Researcher: The target is a YqcC family protein from Marinomonas: METYHKLADLLLELETVLRKMDLWEMEVPTKEDLLSQEPFCIDTLSFLQWLKFILLPNFKMMIEQSVPLPTQCNISPMAEEYFTGETWKHRQVNSIIQSIKDIDELLSSTDNV

The starting antibody Fv, numbered sequentially along its heavy chain (HC) and light chain (LC), is: VH: QVQLVQSGAEVKKPGSSVKVSCKASGGKFLFYGLSWVRQAPGQGLEWMGWIGNKYIKANYAQKFQGRVIITADESSNTAYMELNSLKSEDTAVYYCAKIRFHNFLDNIMGVNTFEDIWGQGTMVTVSS VL: DIVLTQTPLSLPVSLGDQASISCRSSQSLLSSNGNDYLHWYLQKPGQSPKLLIYKGSNRFSGVPDRFSGSGSGTDFTLKISRVEAEDLGVYFCSQDSHRSPQTFGAGTKLELK

Predicted starting complex, target first:
Amino acid sequence: METYHKLADLLLELETVLRKMDLWEMEVPTKEDLLSQEPFCIDTLSFLQWLKFILLPNFKMMIEQSVPLPTQCNISPMAEEYFTGETWKHRQVNSIIQSIKDIDELLSSTDNV
Amino acid sequence: QVQLVQSGAEVKKPGSSVKVSCKASGGKFLFYGLSWVRQAPGQGLEWMGWIGNKYIKANYAQKFQGRVIITADESSNTAYMELNSLKSEDTAVYYCAKIRFHNFLDNIMGVNTFEDIWGQGTMVTVSS
Amino acid sequence: DIVLTQTPLSLPVSLGDQASISCRSSQSLLSSNGNDYLHWYLQKPGQSPKLLIYKGSNRFSGVPDRFSGSGSGTDFTLKISRVEAEDLGVYFCSQDSHRSPQTFGAGTKLELK
């Protein structure tokens, strides 16, 4: 219960950061793009698309359905790799990366209770 | 390990409908999708459609659009395929199978799995 | 839709023979990430299909090493180095590129002479 509330808050924080940085509006993926079998849908989605159309909906659904949450979460290495690109060198992306690290830490520090 | 168990064989009259169930155990199907494939006697496999999670609605092969309804009951972890206006050429074994789109939990947990999960098949015979 | 053409449709063999089955796709199955979304299945009488090879050449868990897959793009081959009795049945190629509906080859029946 408490972990679900904390996760919900962190998901809202991630969405809020993306909106404040004007990164929330993006091209909507096709249905087929969302069905990629590759890690992070790397062949069909940008990492930002993966956050908006895969990560957020899936965690929200897990909270709504009270499904056991994973006890290992390791999204931040992908976030760090994505945001080291030339496109981002002059932007303050640390808040996005930190929001994702907070999710990783919450889930990875939680025992099954 | 996800396991898929389908409902039993059925014998139907032309013009009627059939509804085949596919119950998943060992994991919630809302983190993966279920595909429906049929095989007429002595014939190859034919994709009918699939259903994804809450945010990815059912999709149907053009051949079956308007006759097939694929639904899911999340509380019972069961998907259903309903085929209407049955004809003798609809006589086939109907399979549900886990589809391989993104594996959200594997990404989150930093693991990489590859699975091949099919139901046992449901024979539907349409005869007058 | 992507059409998969298998040859031969029937392949009579003796136990211990090498067998080779071809699958040709009407469109390239090679993605920009270097993966081919072409898979091989064996269906024994009265059973559901079982995966043998995924993504062109990767042997699925528990599949004997006498099975190998090769090819890329539009032309794919499944080879069995020494046919055993348990290998008899119908072999299907399948694609799930997720950019079109899943499709299957017509099948190749591997049977004793």
């Amino acid at each position: 219960m408490e972990t679900y509330h904390k996760l919900a808050d962190l998901l809202l924080e991630l969405e809020t950061v993306l909106r404040k940085m004007d990164l929330w509006e993006m091209e909507v993926p096709t249905k087929e793009d969302l069905l990629s079998q590759e890690p992070f849908c790397i062949d069909t989605l940008s990492f930002l698309q993966w956050l908006k159309f895969i990560l957020l909906p899936n965690f929200k659904m897990m909270i709504e359905q009270s499904v056991p949450l994973p006890t290992q979460c390791n999204i931040s290495p992908m976030a760090e790799e994505y945001f080291t690109g030339e496109t981002w060198k002059h932007r303050q992306v640390n808040s996005i990366i930190q929001s994702i690290k907070d999710i990783d830490e919450l889930l990875s520090s939680t025992d099954n209770v | 390990q996800v396991q898929l168990v389908q409902s039993g064989a059925e014998v139907k009259k032309p013009g009627s409908s059939v509804k085949v169930s596919c119950k998943a155990s060992g994991g919630k199907f809302l983190f993966y999708g279920l595909s429906w494939v049929r095989q007429a006697p002595g014939q190859g496999l034919e994709w009918m459609g699939w259903i994804g999670n809450k945010y990815i609605k059912a999709n149907y092969a053009q051949k079956f659009q308007g006759r097939v309804i694929i639904t899911a009951d999340e509380s019972s972890n069961t998907a259903y395929m309903e085929l209407n206006s049955l004809k003798s050429e609809d006589t086939a074994v109907y399979y549900c199978a886990k589809i391989r789109f993104h594996n959200f939990l594997d990404n989150i947990m930093g693991v990489n799995t590859f699975e091949d999960i099919w139901g046992q098949g449901t024979m539907v015979t349409v005869s007058s | 839709d992507i059409v998969l053409t298998q040859t031969p449709l029937s392949l009579p063999v003796s136990l211990g023979d090498q067998a080779s089955i071809s699958c040709r796709s009407s469109q390239s199955l090679l993605s920009s990430n270097g993966n081919d979304y072409l898979h091989w299945y064996l269906q024994k009488p009265g059973q559901s299909p079982k995966l043998l090879i995924y993504k062109g050449s990767n042997r699925f868990s528990g599949v004997p090493d006498r099975f190998s897959g090769s090819g890329s793009g539009t032309d794919f081959t499944l080879k069995i180095s020494r046919v055993e009795a348990e290998d008899l049945g119908v072999y299907f190629c399948s694609q799930d590129s997720h950019r079109s509906p899943q499709t299957f080859g017509a099948g190749t029946k591997l049977e004793l002479k």

Modeller: All structures and outcomes here are computed predictions, plausible but unconfirmed by measurement.

Researcher: What happens with phenylalanine in place of HC Ile56 and alanine in place of LC Asp96?

Modeller: The pair is predicted to be tolerated, with no real gain, so the starting design remains the reference. The binder shifts, but HC Phe56 in CDR-H2 only grazes target Asn74 and Pro77, and LC position 96 in CDR-L3 has no lasting contact before or after.

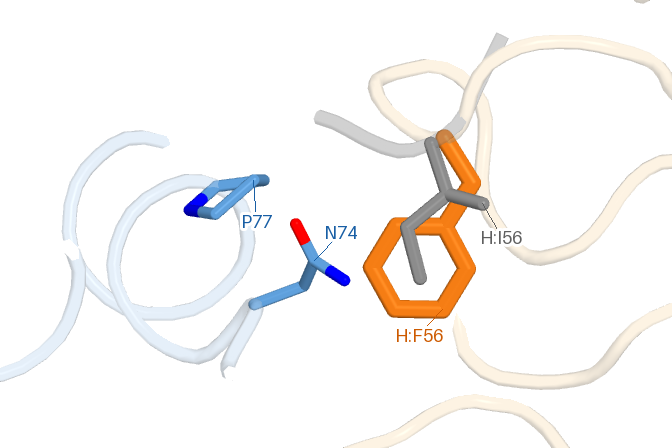
Phenylalanine in place of HC Ile56 near target Asn74 and Pro77, with the old side chain gray, the new orange and target residues blue. In every panel, a dashed line is a polar contact in that particular model; only those that persist from model to model count as bonds in the text.

Researcher: And tyrosine in place of HC Phe31, in CDR-H1?

Modeller: This is predicted to be neutral, and the reference stays. The phenylalanine has no settled partner, while the tyrosine meets target Ile42, Met78 and Glu81 in an altered pose. New contacts alone need not improve a design.

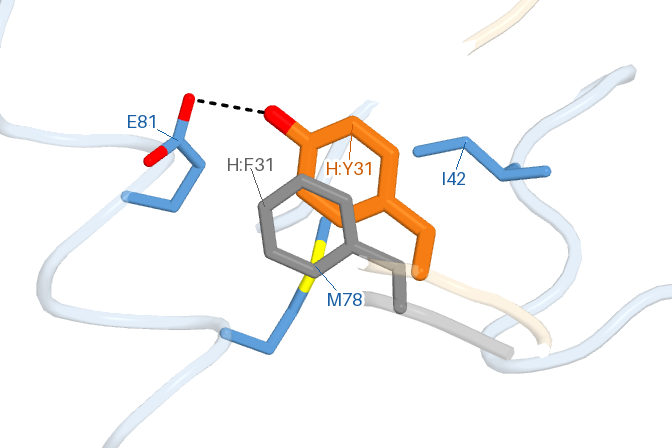
Tyrosine in place of HC Phe31, with target Ile42, Met78 and Glu81.

Researcher: What about histidine in place of HC Phe104, in CDR-H3?

Modeller: The swap is predicted to be damaging and is dropped. The phenylalanine nestles among target Trp50, Ile54, Leu55, Asn58 and Phe59, whereas the histidine design cannot be placed reliably. A polar ring probably suits this largely hydrophobic patch poorly.

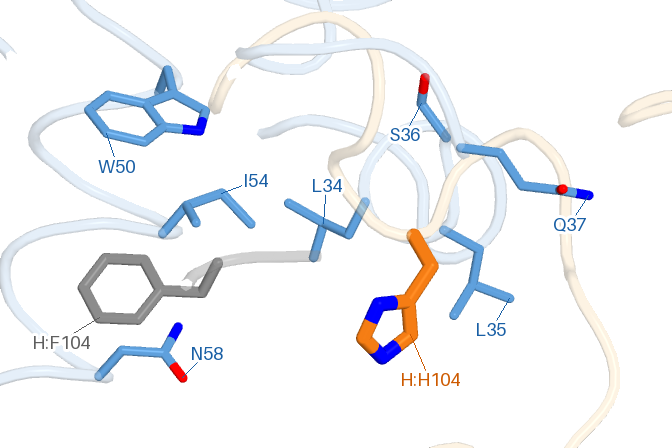
Histidine in place of HC Phe104, overlaid on the earlier pose beside target Trp50, Ile54 and Asn58.

Researcher: Aspartate in place of HC Leu105, with tyrosine in place of LC His98?

Modeller: Together they are predicted to be damaging, so neither stays. In the reference, HC Leu105 in CDR-H3 rests against target Met62 and Pro70, and LC His98 in CDR-L3 has no stable partner. The new pose is uncertain. Burying a charge could be the cost, but the swaps cannot be separated.

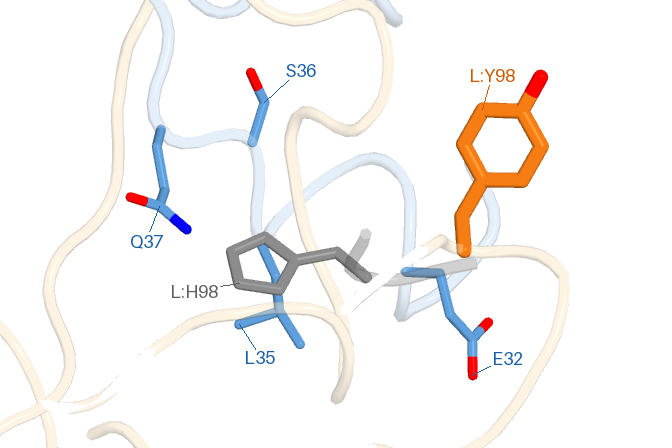
Tyrosine in place of LC His98, overlaid on the earlier pose beside target Glu32, Leu35, Ser36 and Gln37.

Researcher: How about histidine in place of HC Phe101 and threonine in place of LC His39?

Modeller: These are predicted to be tolerated, leaving the reference unchanged. HC position 101 in CDR-H3 loses a faint touch on target Gln37, which LC Tyr37 now meets as the binder moves. LC position 39 in CDR-L1 has no firm contact either way.

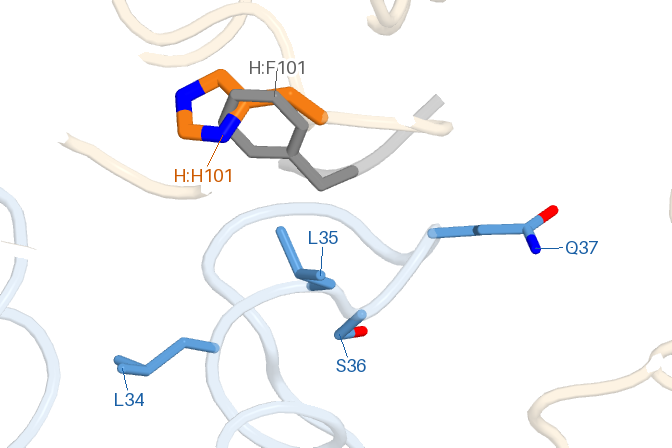
Histidine in place of HC Phe101, with target Leu34 through Gln37.

Researcher: What of leucine in place of HC Lys57 and arginine in place of HC Asn103?

Modeller: This design is predicted to be strongly advantageous and becomes the reference. Neither old residue holds a contact. In a shifted pose, HC Leu57 in CDR-H2 lies against target Lys31, and HC Arg103 in CDR-H3 hydrogen-bonds to the side chain and backbone of target Gln37. HC Ala58 and Asn59 also engage target Lys31 and Leu35, while HC Arg100 releases target Gln37. Removing a positive charge near a target lysine may help, as may arginine's reach, but neither swap can be credited alone.

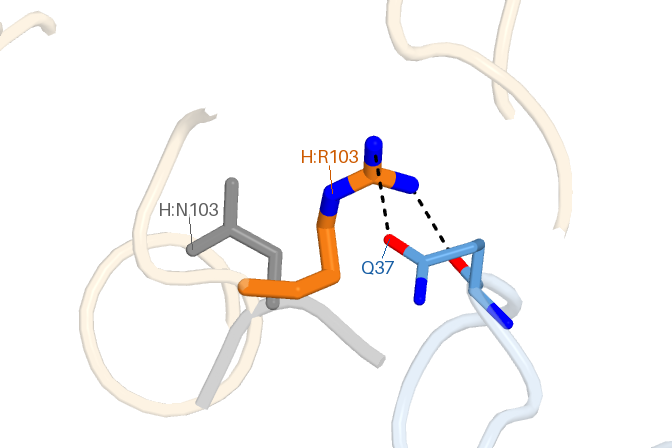
Arginine in place of HC Asn103, with target Gln37.

Researcher: And aspartate in place of HC Ala58?

Modeller: It is predicted to be damaging, so alanine stays. The backbone hydrogen bond to target Lys31 survives, but CDR-H2 rearranges: HC Leu57 leaves that lysine, and HC Lys54 loses its salt bridge to target Glu64. Other contacts form, so the cause is unclear.

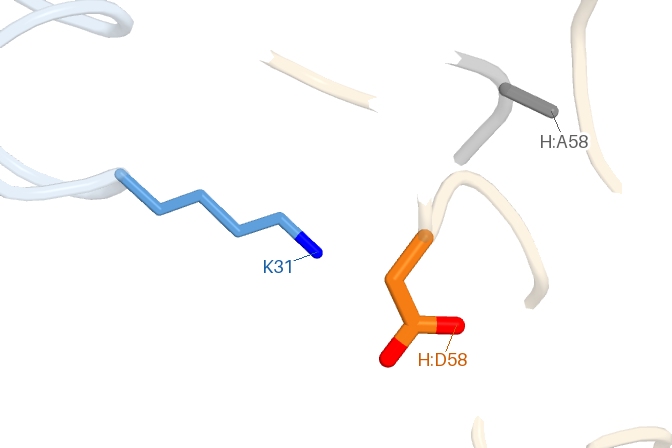
Aspartate in place of HC Ala58, with target Lys31.

Researcher: What does leucine in place of HC Phe104 do?

Modeller: That swap is predicted to be severely damaging and is discarded. Packing against target Trp50, Leu55, Asn58 and Phe59 gives way to an unreliable pose. Since histidine also fares poorly, the patch seems to need a side chain both aromatic and hydrophobic.

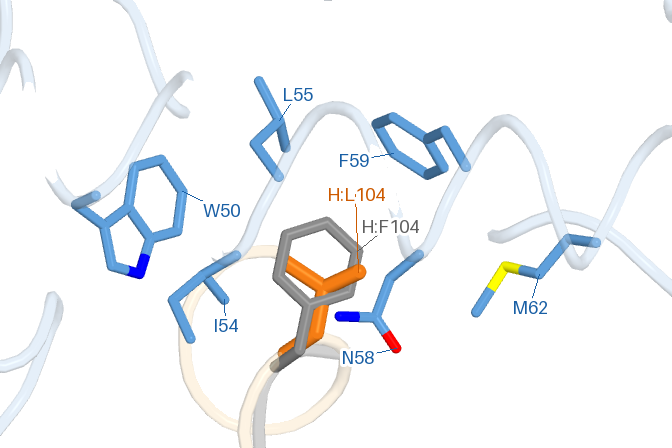
Leucine in place of HC Phe104, with target Trp50, Leu55, Asn58 and Phe59.

Researcher: Alanine in place of HC Leu57, with tryptophan in place of LC Ser31?

Modeller: The combination is predicted to be damaging, and the reference holds. LC position 31 in CDR-L1 goes from brushing target Pro39 to lying against target Gln37 and Glu38. However, HC Ala57 no longer reaches target Lys31, and HC Arg103 loses its bond to the target Gln37 backbone. Either swap could be responsible.

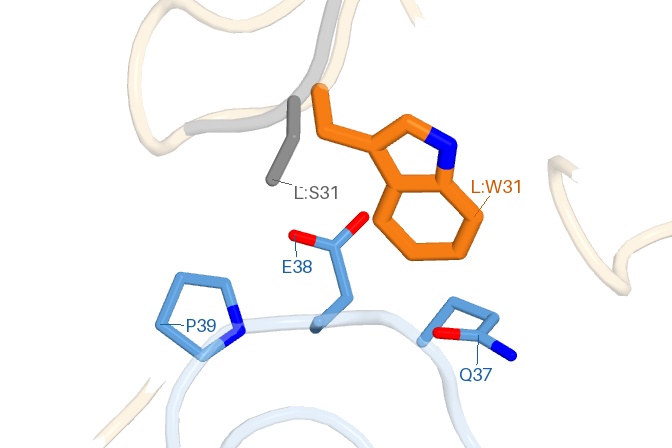
Tryptophan in place of LC Ser31, with target Gln37, Glu38 and Pro39.

Researcher: How do arginine in place of HC Tyr55 and serine in place of LC Arg99 fare?

Modeller: They are predicted to be highly damaging and are left behind. HC Tyr55 in CDR-H2 lies along target Pro57, Lys60, Met61 and Glu64, where arginine finds no steady hold. LC Arg99 in CDR-L3 bonds to the backbone of target Glu32 and touches target Leu35 and Ser36, while the shorter serine keeps only the leucine contact. Both losses plausibly matter.

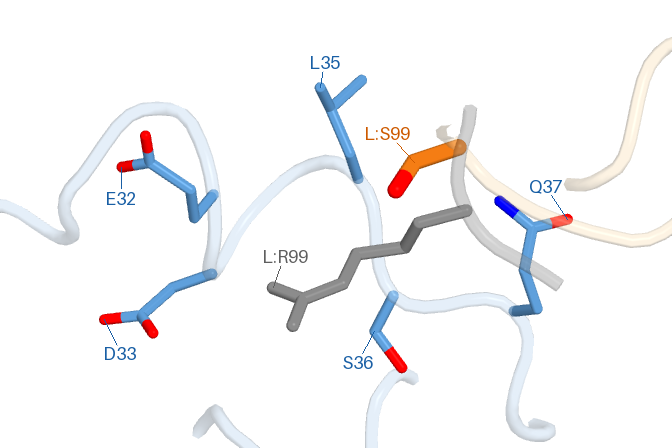
Serine in place of LC Arg99, with target Glu32, Leu35 and Ser36.

Researcher: And leucine in place of HC Lys54?

Modeller: Predicted to be advantageous, this gives a new reference. A salt bridge to target Glu64 is exchanged for packing against target Pro57. HC Tyr55 moves from target Met61 to target Leu34 and the Phe53 backbone, and HC Leu57 gains target Leu35. A better nonpolar fit for CDR-H2 apparently outweighs the salt bridge and the hydrogen bonds lost elsewhere.

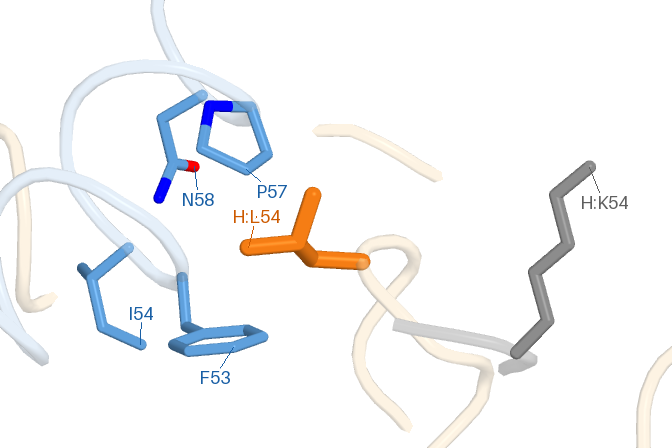
Leucine in place of HC Lys54, with target Phe53, Ile54, Pro57 and Asn58.

Researcher: What about glutamine in place of HC Met109, in CDR-H3?

Modeller: It is predicted to be advantageous and is carried forward. Glutamine preserves methionine's packing against target Pro70 and Gln72 and adds a hydrogen bond to the target Thr71 backbone. Similar length with a polar tip likely suits this loop, although HC Arg100 loses a bond to target Gln37.

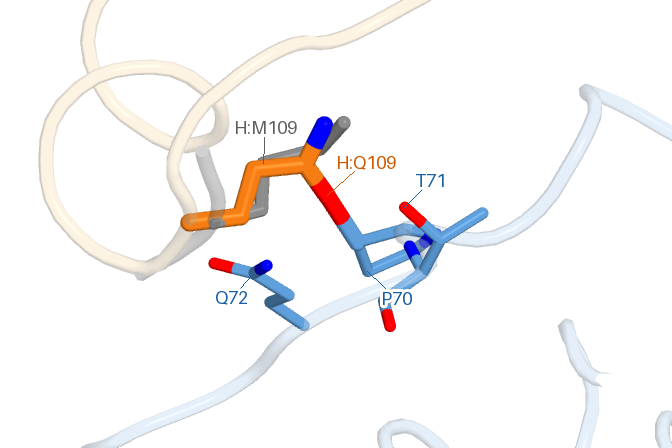
Glutamine in place of HC Met109, with target Pro70, Thr71 and Gln72.

Researcher: Valine in place of HC Leu54, with asparagine in place of HC His102?

Modeller: The pair is predicted to be advantageous, and both enter the reference. Valine retains target Pro57 and Asn58 and adds target Met61. In CDR-H3, HC position 102 gives up its hydrogen bond to target Asn58, while HC Asn107 gains one to the target Gln37 backbone. Compact valine may fit the helix better, though its share is not isolated.

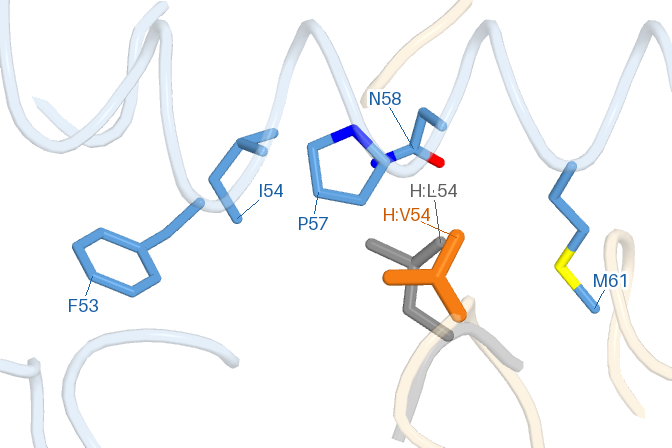
Valine in place of HC Leu54, with target Pro57, Asn58 and Met61.

Researcher: What happens with tyrosine in place of LC Asn33 and leucine in place of LC His98?

Modeller: This design is predicted to be very damaging and is set aside. The old residues only skim target Pro39 and Gln37. LC Tyr33 in CDR-L1 now meets target Ile42, and LC Leu98 meets target Leu35 and Ser36, but the binder shifts and HC Phe31 loses target Asn58, Met61 and Met62. The LC gains seem to come at the expense of HC packing.

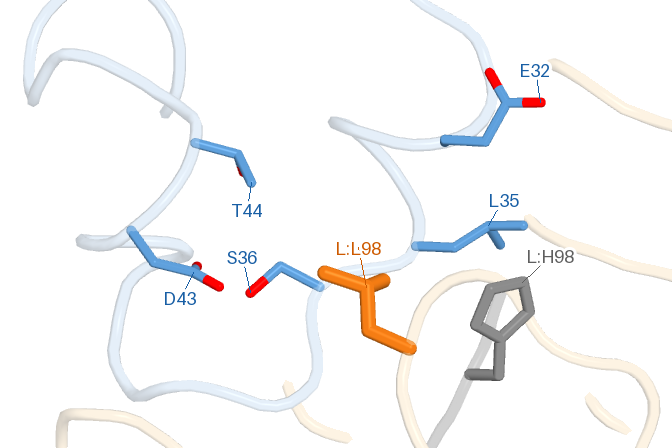
Leucine in place of LC His98, with target Glu32, Leu35, Ser36 and Asp43.

Researcher: And threonine in place of HC Lys28, with leucine in place of HC Val54?

Modeller: These swaps are predicted to be damaging, so the reference stands. HC position 28 in CDR-H1 still touches target Gln65, while HC Leu54 trades target Met61 for target Ile54. HC Tyr32 leaves target Val67, and HC Asn107 loses its bond to target Gln37. This fits a preference for valine, although the threonine may contribute.

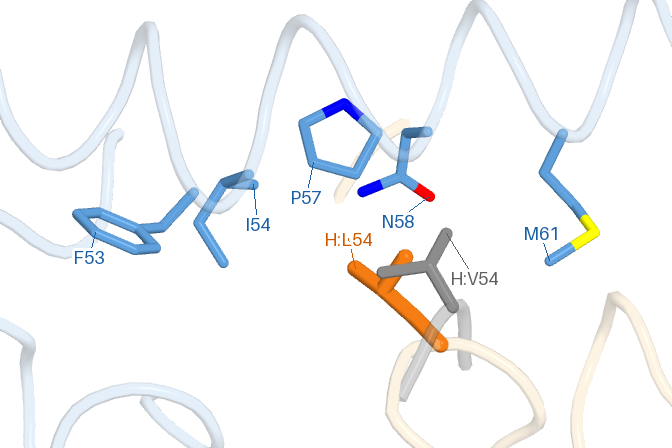
Leucine in place of HC Val54, with target Ile54, Pro57, Asn58 and Met61.

Researcher: Which design is best overall?

Modeller: The one carrying HC Val54, Leu57, Asn102, Arg103 and Gln109, which together are predicted to be strongly advantageous over the start, with a confidently modelled interface: VH: QVQLVQSGAEVKKPGSSVKVSCKASGGKFLFYGLSWVRQAPGQGLEWMGWIGNVYILANYAQKFQGRVIITADESSNTAYMELNSLKSEDTAVYYCAKIRFNRFLDNIQGVNTFEDIWGQGTMVTVSS VL: DIVLTQTPLSLPVSLGDQASISCRSSQSLLSSNGNDYLHWYLQKPGQSPKLLIYKGSNRFSGVPDRFSGSGSGTDFTLKISRVEAEDLGVYFCSQDSHRSPQTFGAGTKLELK

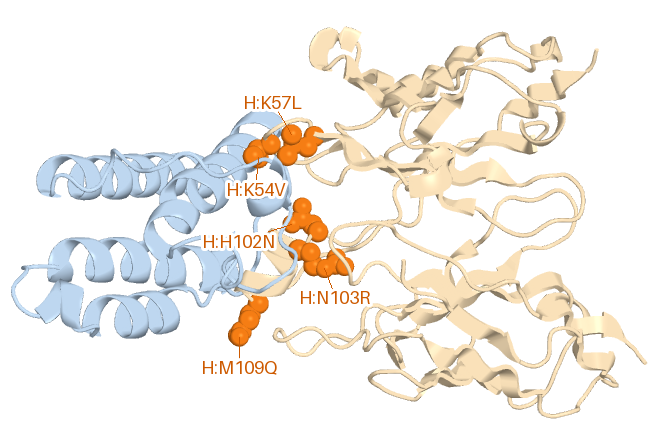
The whole final complex, with the target pale blue, the binder pale orange and side chains that differ from the start as orange spheres.

Researcher: What does this target want from a binder?

Modeller: The predictions favor a hydrophobic CDR-H3 core: HC Phe104 against the target helix from Trp50 to Phe59, HC Leu105 on target Met62 and Pro70, and HC Ile108 on target Trp50, Phe59 and Ile75. Beside it, they favor aromatic HC Phe31 and Tyr55, a compact nonpolar residue at HC position 54, and HC Leu57 against target Lys31 and Leu35.

Polar side chains suit the target loop around Gln37, which is met by HC Arg103, HC Asn107 and LC Arg99. Glutamine is favored over methionine at HC position 109, though its contacts are not evident in the final model.

The predictions argue against histidine or leucine at HC position 104 and aspartate at HC position 58. Less certainly, because the swaps come paired, they discourage charge at HC positions 55 and 105, shortening HC Leu57 or LC Arg99, and bulky or greasy LC additions that disturb the HC contacts.